Fitting an antibody to an Hfq-related domain

An exposed tryptophan and a few isoleucines offer an antibody something greasy to cover, but on this bacterial Hfq-related domain-containing protein they share a site with a charged helix and a polar loop. A binder has to bury the hydrophobic patch while finding partners for the polar groups it takes away from water.

The target sequence is: MNDLKGPSLSEIKQFIKDKIWVDFHTVNDKVFKGQIIWFDDSAFHINLENGQAITILRIAIVYYGKSQS

The starting antibody Fv is: VH: EVQLQQSGAELVKPGASVKLSCTSSGFTSKYYEIQWVKQRPEEGLEWIGRILPSVDSLKYDPKFQGKATITVDTSSNTAYLQLNSLTSEDTALYYCTRVEYPGLALRYYWGQGTLVTVSA VL: DIQMTQSPASLSASVGETVTITCRASGNIYNQLSWFQQKQGKSPQLLVYSASNLADGVPSRFSGSGSGTQYSLKINSLQPEDFGTYYCQHSNSPPSTFGGGTKLEIK

Computed backbone of the complex, before any changes:
Amino acid sequence: MNDLKGPSLSEIKQFIKDKIWVDFHTVNDKVFKGQIIWFDDSAFHINLENGQAITILRIAIVYYGKSQS
Amino acid sequence: EVQLQQSGAELVKPGASVKLSCTSSGFTSKYYEIQWVKQRPEEGLEWIGRILPSVDSLKYDPKFQGKATITVDTSSNTAYLQLNSLTSEDTALYYCTRVEYPGLALRYYWGQGTLVTVSA
Amino acid sequence: DIQMTQSPASLSASVGETVTITCRASGNIYNQLSWFQQKQGKSPQLLVYSASNLADGVPSRFSGSGSGTQYSLKINSLQPEDFGTYYCQHSNSPPSTFGGGTKLEIK
Repeated sequence: MNDLKGPSLSEIKQFIKDKIWVDFHTVNDKVFKGQIIWFDDSAFHINLENGQAITILRIAIVYYGKSQS
Repeated sequence: EVQLQQSGAELVKPGASVKLSCTSSGFTSKYYEIQWVKQRPEEGLEWIGRILPSVDSLKYDPKFQGKATITVDTSSNTAYLQLNSLTSEDTALYYCTRVEYPGLALRYYWGQGTLVTVSA
Repeated sequence: DIQMTQSPASLSASVGETVTITCRASGNIYNQLSWFQQKQGKSPQLLVYSASNLADGVPSRFSGSGSGTQYSLKINSLQPEDFGTYYCQHSNSPPSTFGGGTKLEIK
């Protein structure tokens, strides 16, 4: 777990607690929709809508946020 | 290998409280979830609740709100289930599970179960 | 809250037969479904996670399938050690409820 505190860390922790669906917009215009399982300084580990997991590197993410549905 | 060791059987009177323990060993992951599961004799599995220490998340099935309290001591790798105001309906085998996410996989580990018997 | 309906509640089959057990969720669980086997007197053990991923050490005669609200566990060519009780569980959102179980007995 990161030692840093801040609104982005609190938001991510809340996303995990509530199993919020998040859109990850990546550098190649790919969007991955998933629920965050864990994260660290380098990456997000997420479950996709098909139940499979991927790990997305933070450096590949342009922005992310709660999915609109 | 990951192992979960649960505390021994309990024989208690109605109205009492009991605190069960579940100690994990052999793990390498710091991203995990502990669940507690109830199984009455010759019945199915009931999810009680879970604790997710990395984000301090604690969730219960509404049926166990006020009945069950889940805590964890991360320094001893021990999770606890406290059951209050015991009745005969609480007589059951109680399991802990540990859920881990190694790589892209998912692993479940189950304790051996703790029998709680509530008798007048 | 998501409720899991598992069927059949009991099933008799002979060694060598193929059986299918089903679970229906009251809402979309996005393939976040696990199957467990519990032999009498023992703790449950994971067979399948994420609807179709076989857990380590589980024989290939077990397979999971499904999506959305409908999921199945198939056991090909039953072996004597496969008899016991099977449960599904979703992990989409708390409470992570179990199906009612399927008791698989030798015919």

All structures and binding effects here come from prediction, not measurement. Antibody residues are labelled heavy or light, and numbering is sequential along each chain. Each variant is built on the running best and compared with it.

At the outset, heavy Tyr31, Tyr101 and Leu104 rest on target Trp38, Ile37 and Ile54, respectively. Heavy CDR-H2 lies against the helix, where heavy Lys59 forms a salt bridge with target Asp18. The light chain meets the target loop around Glu49 and Asn50.

The heavy R50S + light S50R variant is predicted to bind better, and it becomes the running best. Heavy Arg50 only grazes target Lys17, and its replacement makes no lasting contact. Light Ser50 hydrogen-bonds to the backbone of target Gly51, whereas the arginine lies against that residue. Light Gln32 switches its hydrogen bond from target Gln35 to Asn47, light Tyr30 loses its backbone bond to target Gly51, and heavy Val55 leaves target Lys17. With so much rearranged, neither swap can take the credit alone.

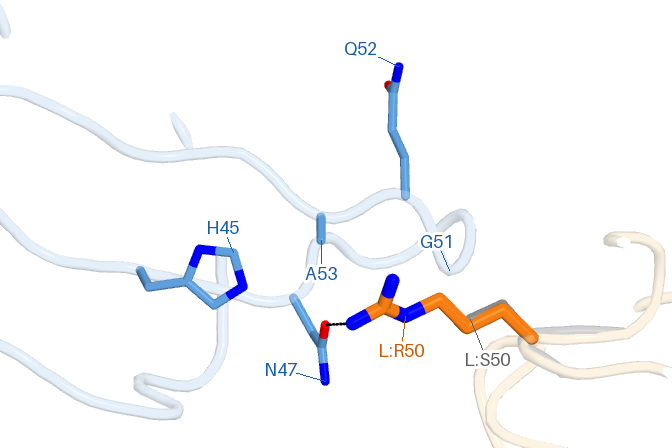
Light S50R is shown near target Asn47, Gly51 and Ala53, with the old side chain gray, the new one orange and target residues blue. Throughout, dashed lines are the polar contacts of just the one model drawn; the text follows the consensus of the predictions, so the two can differ.

It would seem that heavy Y101H + light P94V leaves predicted affinity lower, so both swaps are dropped. Histidine still sits on target Ile37, but valine hardly reaches target Lys19, which the proline leans on. Heavy Gly103 gains a backbone hydrogen bond to target His45, while light Asn31 loses its bond to the backbone of target Asn50. The light-chain losses may outweigh the gain, though either swap could be responsible.

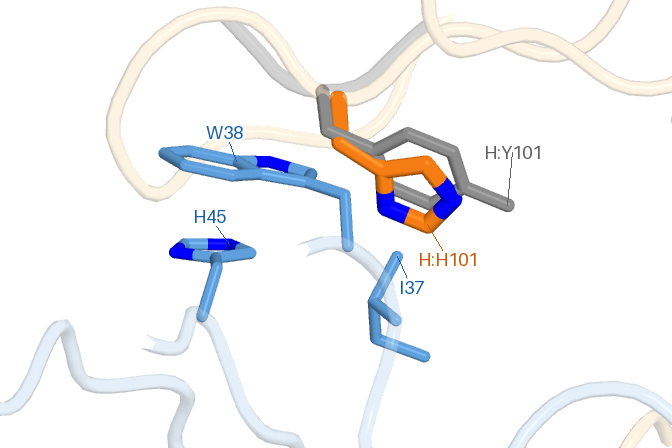
Heavy Y101H is shown with target Ile37, Trp38 and His45.

Light Y30N, compared with the running best, produces tighter modelled binding and is carried forward. Asparagine keeps the tyrosine's contacts with target Trp21 and Glu49, and neighbouring light Asn31 gains a hydrogen bond to the backbone of target Glu49. The ring appears dispensable, and a smaller polar side chain may let CDR-L1 settle more closely against the target loop.

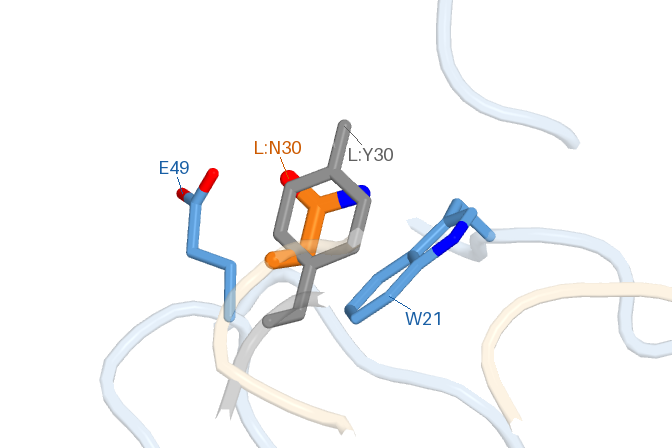
Light Y30N is shown beside target Trp21 and Glu49.

Predicted binding is greatly impaired in the light N31M + light Q32Y variant, which is set aside. In the running best, light Asn31 hydrogen-bonds to the target backbone at Glu49 and Asn50, while light Gln32 touches target Trp21 and bonds to target Asn47 and the Leu48 backbone. The variant cannot be placed reliably, so its contacts are unknown. Trading amides for bulkier, greasier groups plausibly dismantles this polar network.

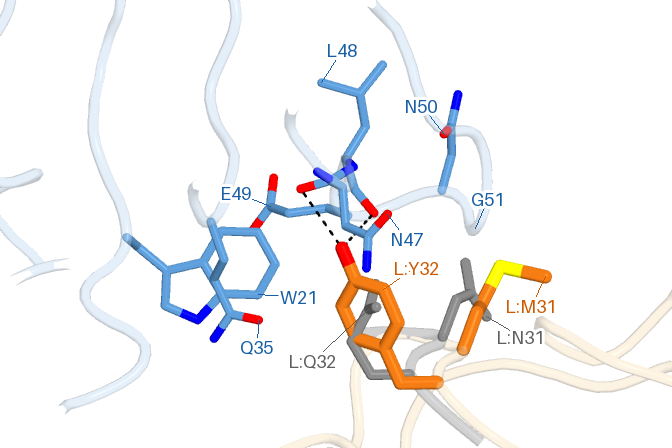
Light N31M + light Q32Y is shown with target Trp21, Asn47, Leu48, Glu49 and Asn50.

Heavy D56N + heavy S57D appears to leave computed affinity much lower and is also discarded. Heavy Ser57 normally rests against target Lys17, which heavy Asp56 just brushes. Moving the negative charge to the closer position might look attractive, but no dependable binding arrangement emerges, and the old contacts do not explain why.

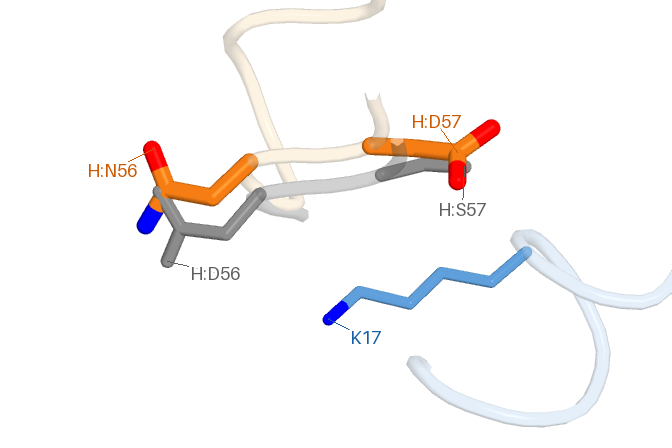
Heavy D56N + heavy S57D is shown beside target Lys17.

Against the running best, heavy L104A produces looser predicted binding, so leucine stays. Leucine covers target Ile54, whereas alanine merely skims target Ala53. Heavy Gly103 picks up a backbone bond to target His45, but light Asn30 loses target Glu49 and light Asn31 loses its hold on target Asn50. This lone swap suggests that leucine's hydrophobic reach also helps seat the light chain.

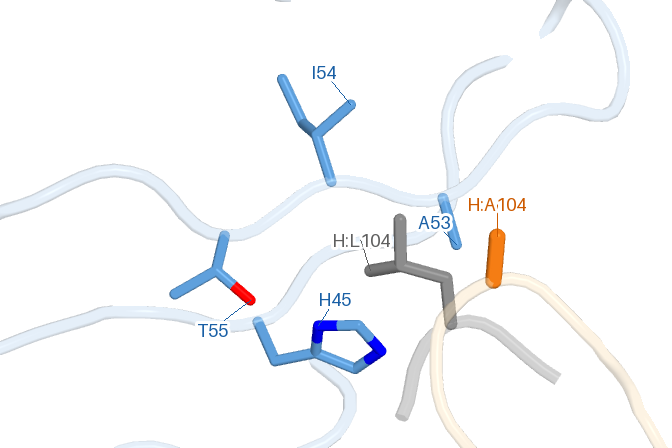
Heavy L104A is shown with target His45, Ala53 and Ile54.

Binding-wise, the heavy S57L + light N92Y variant is predicted to be severely impaired, and it is not kept. It replaces the serine against target Lys17 and the asparagine whose backbone bonds to target Gln35. Tyrosine could in principle keep a backbone bond, so added bulk at either position is a reasonable suspect, but there is no trustworthy complex in which to check.

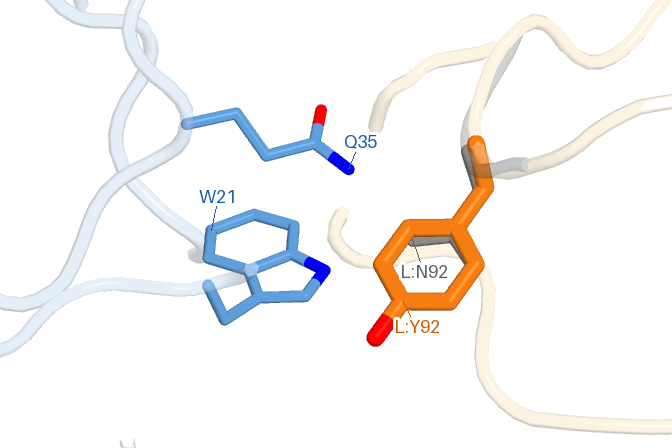
Light N92Y is overlaid on the earlier design's pose, near target Trp21 and Gln35.

It would seem that light N31D leaves expected affinity far lower, and asparagine is retained. The shape hardly changes, yet the variant finds no convincing position on the target. Asparagine can donate hydrogen bonds to the backbone at target Glu49 and Asn50. Aspartate's side chain cannot, and it brings a negative charge close to that glutamate. Both effects probably matter.

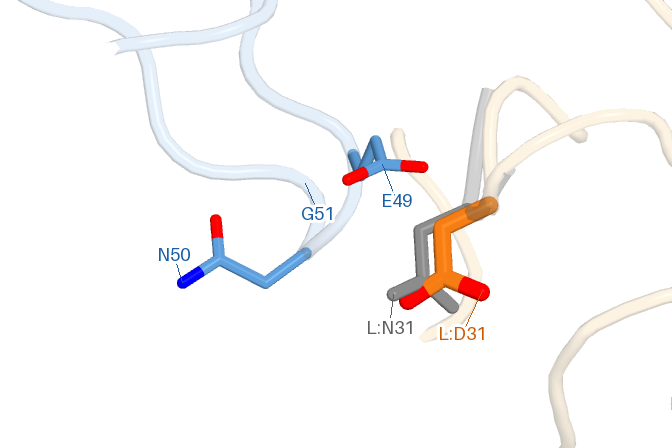
Light N31D is shown with target Glu49, Asn50 and Gly51.

Heavy Y101M + light N92Y produces much looser modelled binding than the running best, which stands. The original residues supply a ring against target Ile37 and a backbone bond to target Gln35, and where their replacements sit is uncertain. Light N92Y has now appeared in two large declines, which casts suspicion on it without isolating it.

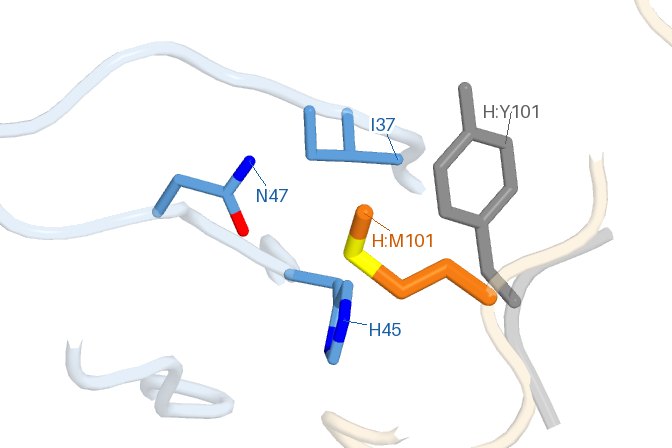
Heavy Y101M is overlaid on the earlier design's pose, near target Ile37, His45 and Asn47.

The heavy Y101S + heavy G103L variant has sharply impaired computed binding and is dropped. Serine removes the ring that covers target Ile37, while leucine adds bulk where glycine scarcely meets target His45. No reliable new contacts can be read, but lost packing, crowding or reduced flexibility in CDR-H3 could each contribute.

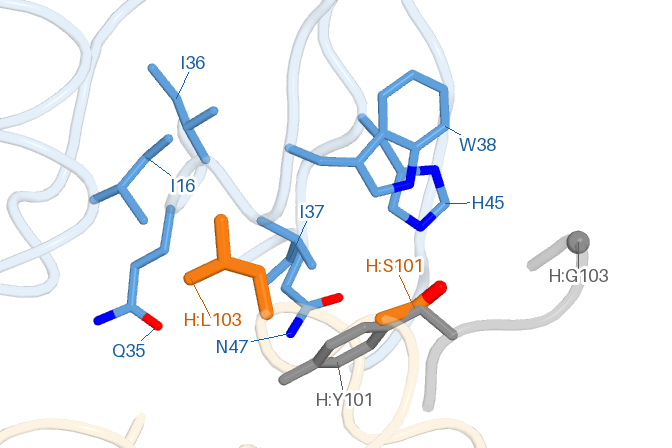
Heavy Y101S + heavy G103L is overlaid on the earlier design's pose, near target Ile37, Trp38 and His45.

Heavy Y101V + light R50L seems to leave predicted affinity far lower, so neither swap survives. By now light Arg50 lies along target Asn47 and Gly51 and hydrogen-bonds to the latter's backbone. Leucine has no polar tip, and valine has less reach than tyrosine toward target Ile37. Either shortfall could be why the variant has no well-defined placement.

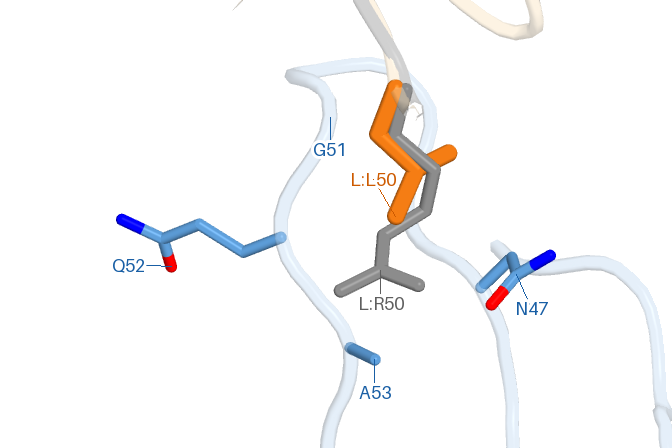
Light R50L is overlaid on the earlier design's pose, near target Asn47, Gly51 and Ala53.

Compared with the running best, heavy V55A + light R50Y produces much weaker predicted binding and is rejected. Alanine trims the valine that touches target Ile16 and Lys13, and tyrosine puts a rigid ring in place of the flexible arginine by target Gly51. The resulting complex is too uncertain to interpret. Light Arg50 again looks useful, although both of its replacements come with a second swap.

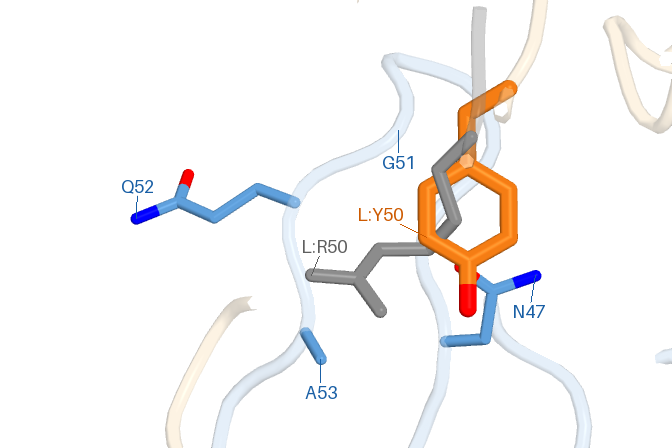
Light R50Y is shown with target Asn47, Gly51, Gln52 and Ala53.

Modelled binding is greatly impaired in the heavy Y31N + light S91A variant, leaving the running best unchanged. Locally, little happens: asparagine still touches target Trp38, and alanine keeps the backbone bond to target Lys19. Farther off, light Asn31 loses its bond to the backbone of target Glu49, and light Arg50 comes away from target Asn47. An amide may cover tryptophan less well than a ring does, but the contacts only partly explain so large a drop.

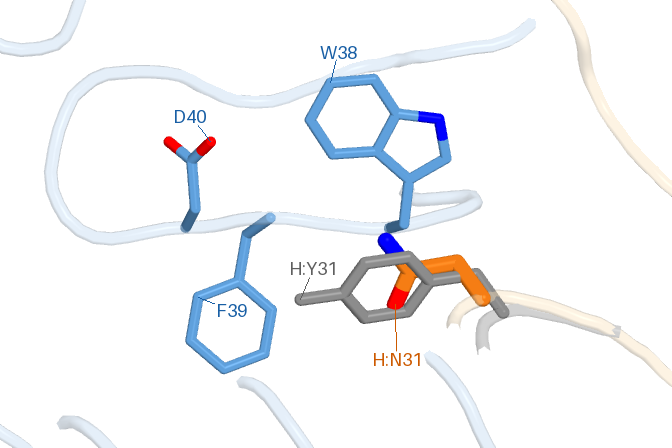
Heavy Y31N is shown with target Trp38, Phe39 and Asp40.

It would seem that heavy S54Y + light S52G leaves predicted affinity higher, and this becomes the running best. Heavy Ser54 has no stable contact, but tyrosine reaches target Trp38 and hydrogen-bonds to the backbone of target Ile37. Heavy Tyr101 now meets target Trp38 too, and light Arg50 adds contact with target Ala53. Light position 52 has no persistent partner before or after. The tyrosine, with a ring for packing and a hydroxyl for bonding, is the likelier contributor, though it is not tested alone.

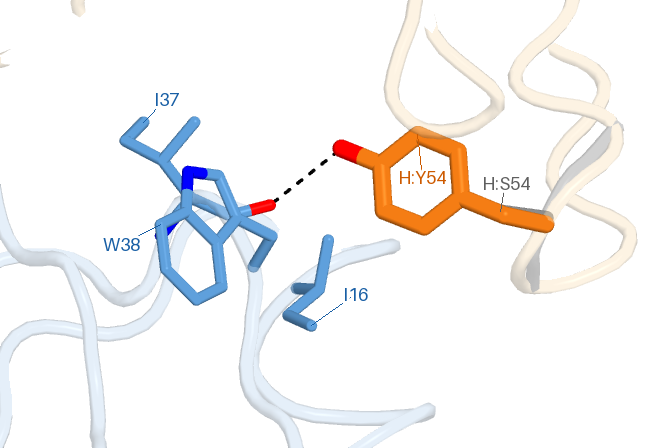
Heavy S54Y is shown with target Ile16, Ile37 and Trp38.

Light N31D, made in this new running best, produces far looser computed binding and is again discarded. This time the contacts are visible: aspartate lies against target Glu49 and Asn50 without asparagine's hydrogen bonds to their backbone. Heavy Tyr31 also loses a bond to the backbone of target Phe39, heavy Tyr101 leaves target Trp38, and light Gln32 leaves target Trp21. Replacing a donor with an acid appears to unsettle both chains.

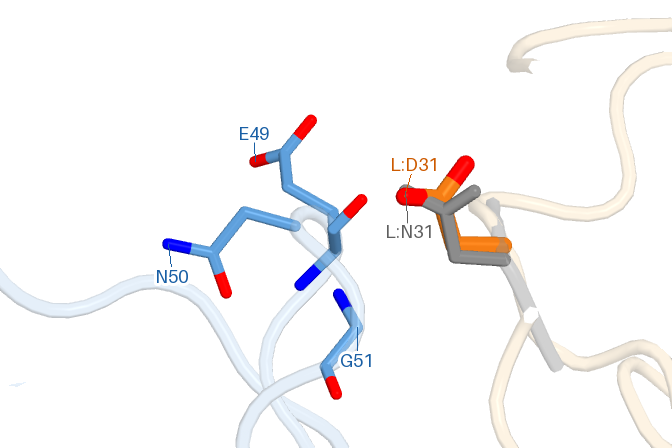
Light N31D is shown beside target Glu49, Asn50 and Gly51.

The heavy Y54S + heavy K59Y variant is predicted to bind much more weakly and is not adopted. It removes both the tyrosine that engages target Ile37 and Trp38 and the lysine that pairs with target Asp18. No credible arrangement remains, and the cost of losing the ring cannot be separated from that of losing the salt bridge.

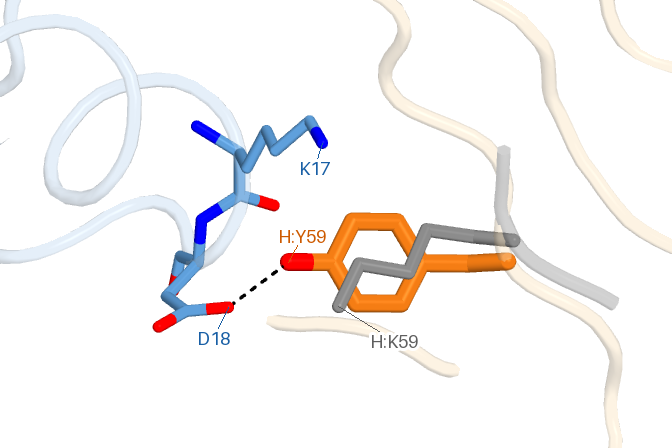
Heavy K59Y is shown with target Lys17 and Asp18.

The best design overall carries heavy R50S + heavy S54Y + light Y30N + light S50R + light S52G. It is predicted to bind far better than the starting antibody, and its interface is modelled with confidence.

Its sequence is: VH: EVQLQQSGAELVKPGASVKLSCTSSGFTSKYYEIQWVKQRPEEGLEWIGSILPYVDSLKYDPKFQGKATITVDTSSNTAYLQLNSLTSEDTALYYCTRVEYPGLALRYYWGQGTLVTVSA VL: DIQMTQSPASLSASVGETVTITCRASGNINNQLSWFQQKQGKSPQLLVYRAGNLADGVPSRFSGSGSGTQYSLKINSLQPEDFGTYYCQHSNSPPSTFGGGTKLEIK

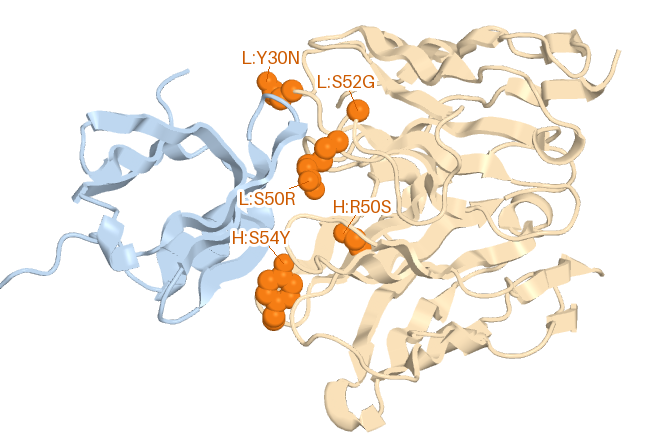
The whole final complex is shown with the target pale blue, the binder pale orange and side chains that differ from the start as orange spheres.

On the target's hydrophobic strands, the predictions favor large side chains: tyrosines at heavy 31, 54 and 101 around target Ile37 and Trp38, and leucine at heavy 104 over target Ile54. Along the helix, the favored design keeps heavy Val55 against target Lys13 and Ile16, a small heavy Ser57 by target Lys17, and a positive heavy Lys59 opposite target Asp18.

At the polar loop, they favor compact amides and hydrogen-bond donors. Light Asn30 is preferred to tyrosine, light Asn31 and Gln32 bond to the target backbone from Leu48 to Asn50, and light Arg50 reaches target Gly51. Light Ser91 and Asn92 add bonds through their own backbones to target Lys19 and Gln35.

The clearest things to avoid, because single swaps isolate them, are an acid at light 31 and a cut to alanine at heavy 104. Paired swaps more tentatively warn against replacing the heavy-chain contact tyrosines, heavy Lys59 or light Arg50, and against adding bulk at heavy 57, heavy 103, light 32 or light 92. Overall, the predictions favor a binder that covers the greasy patch with rings and offers donors to the loop's backbone.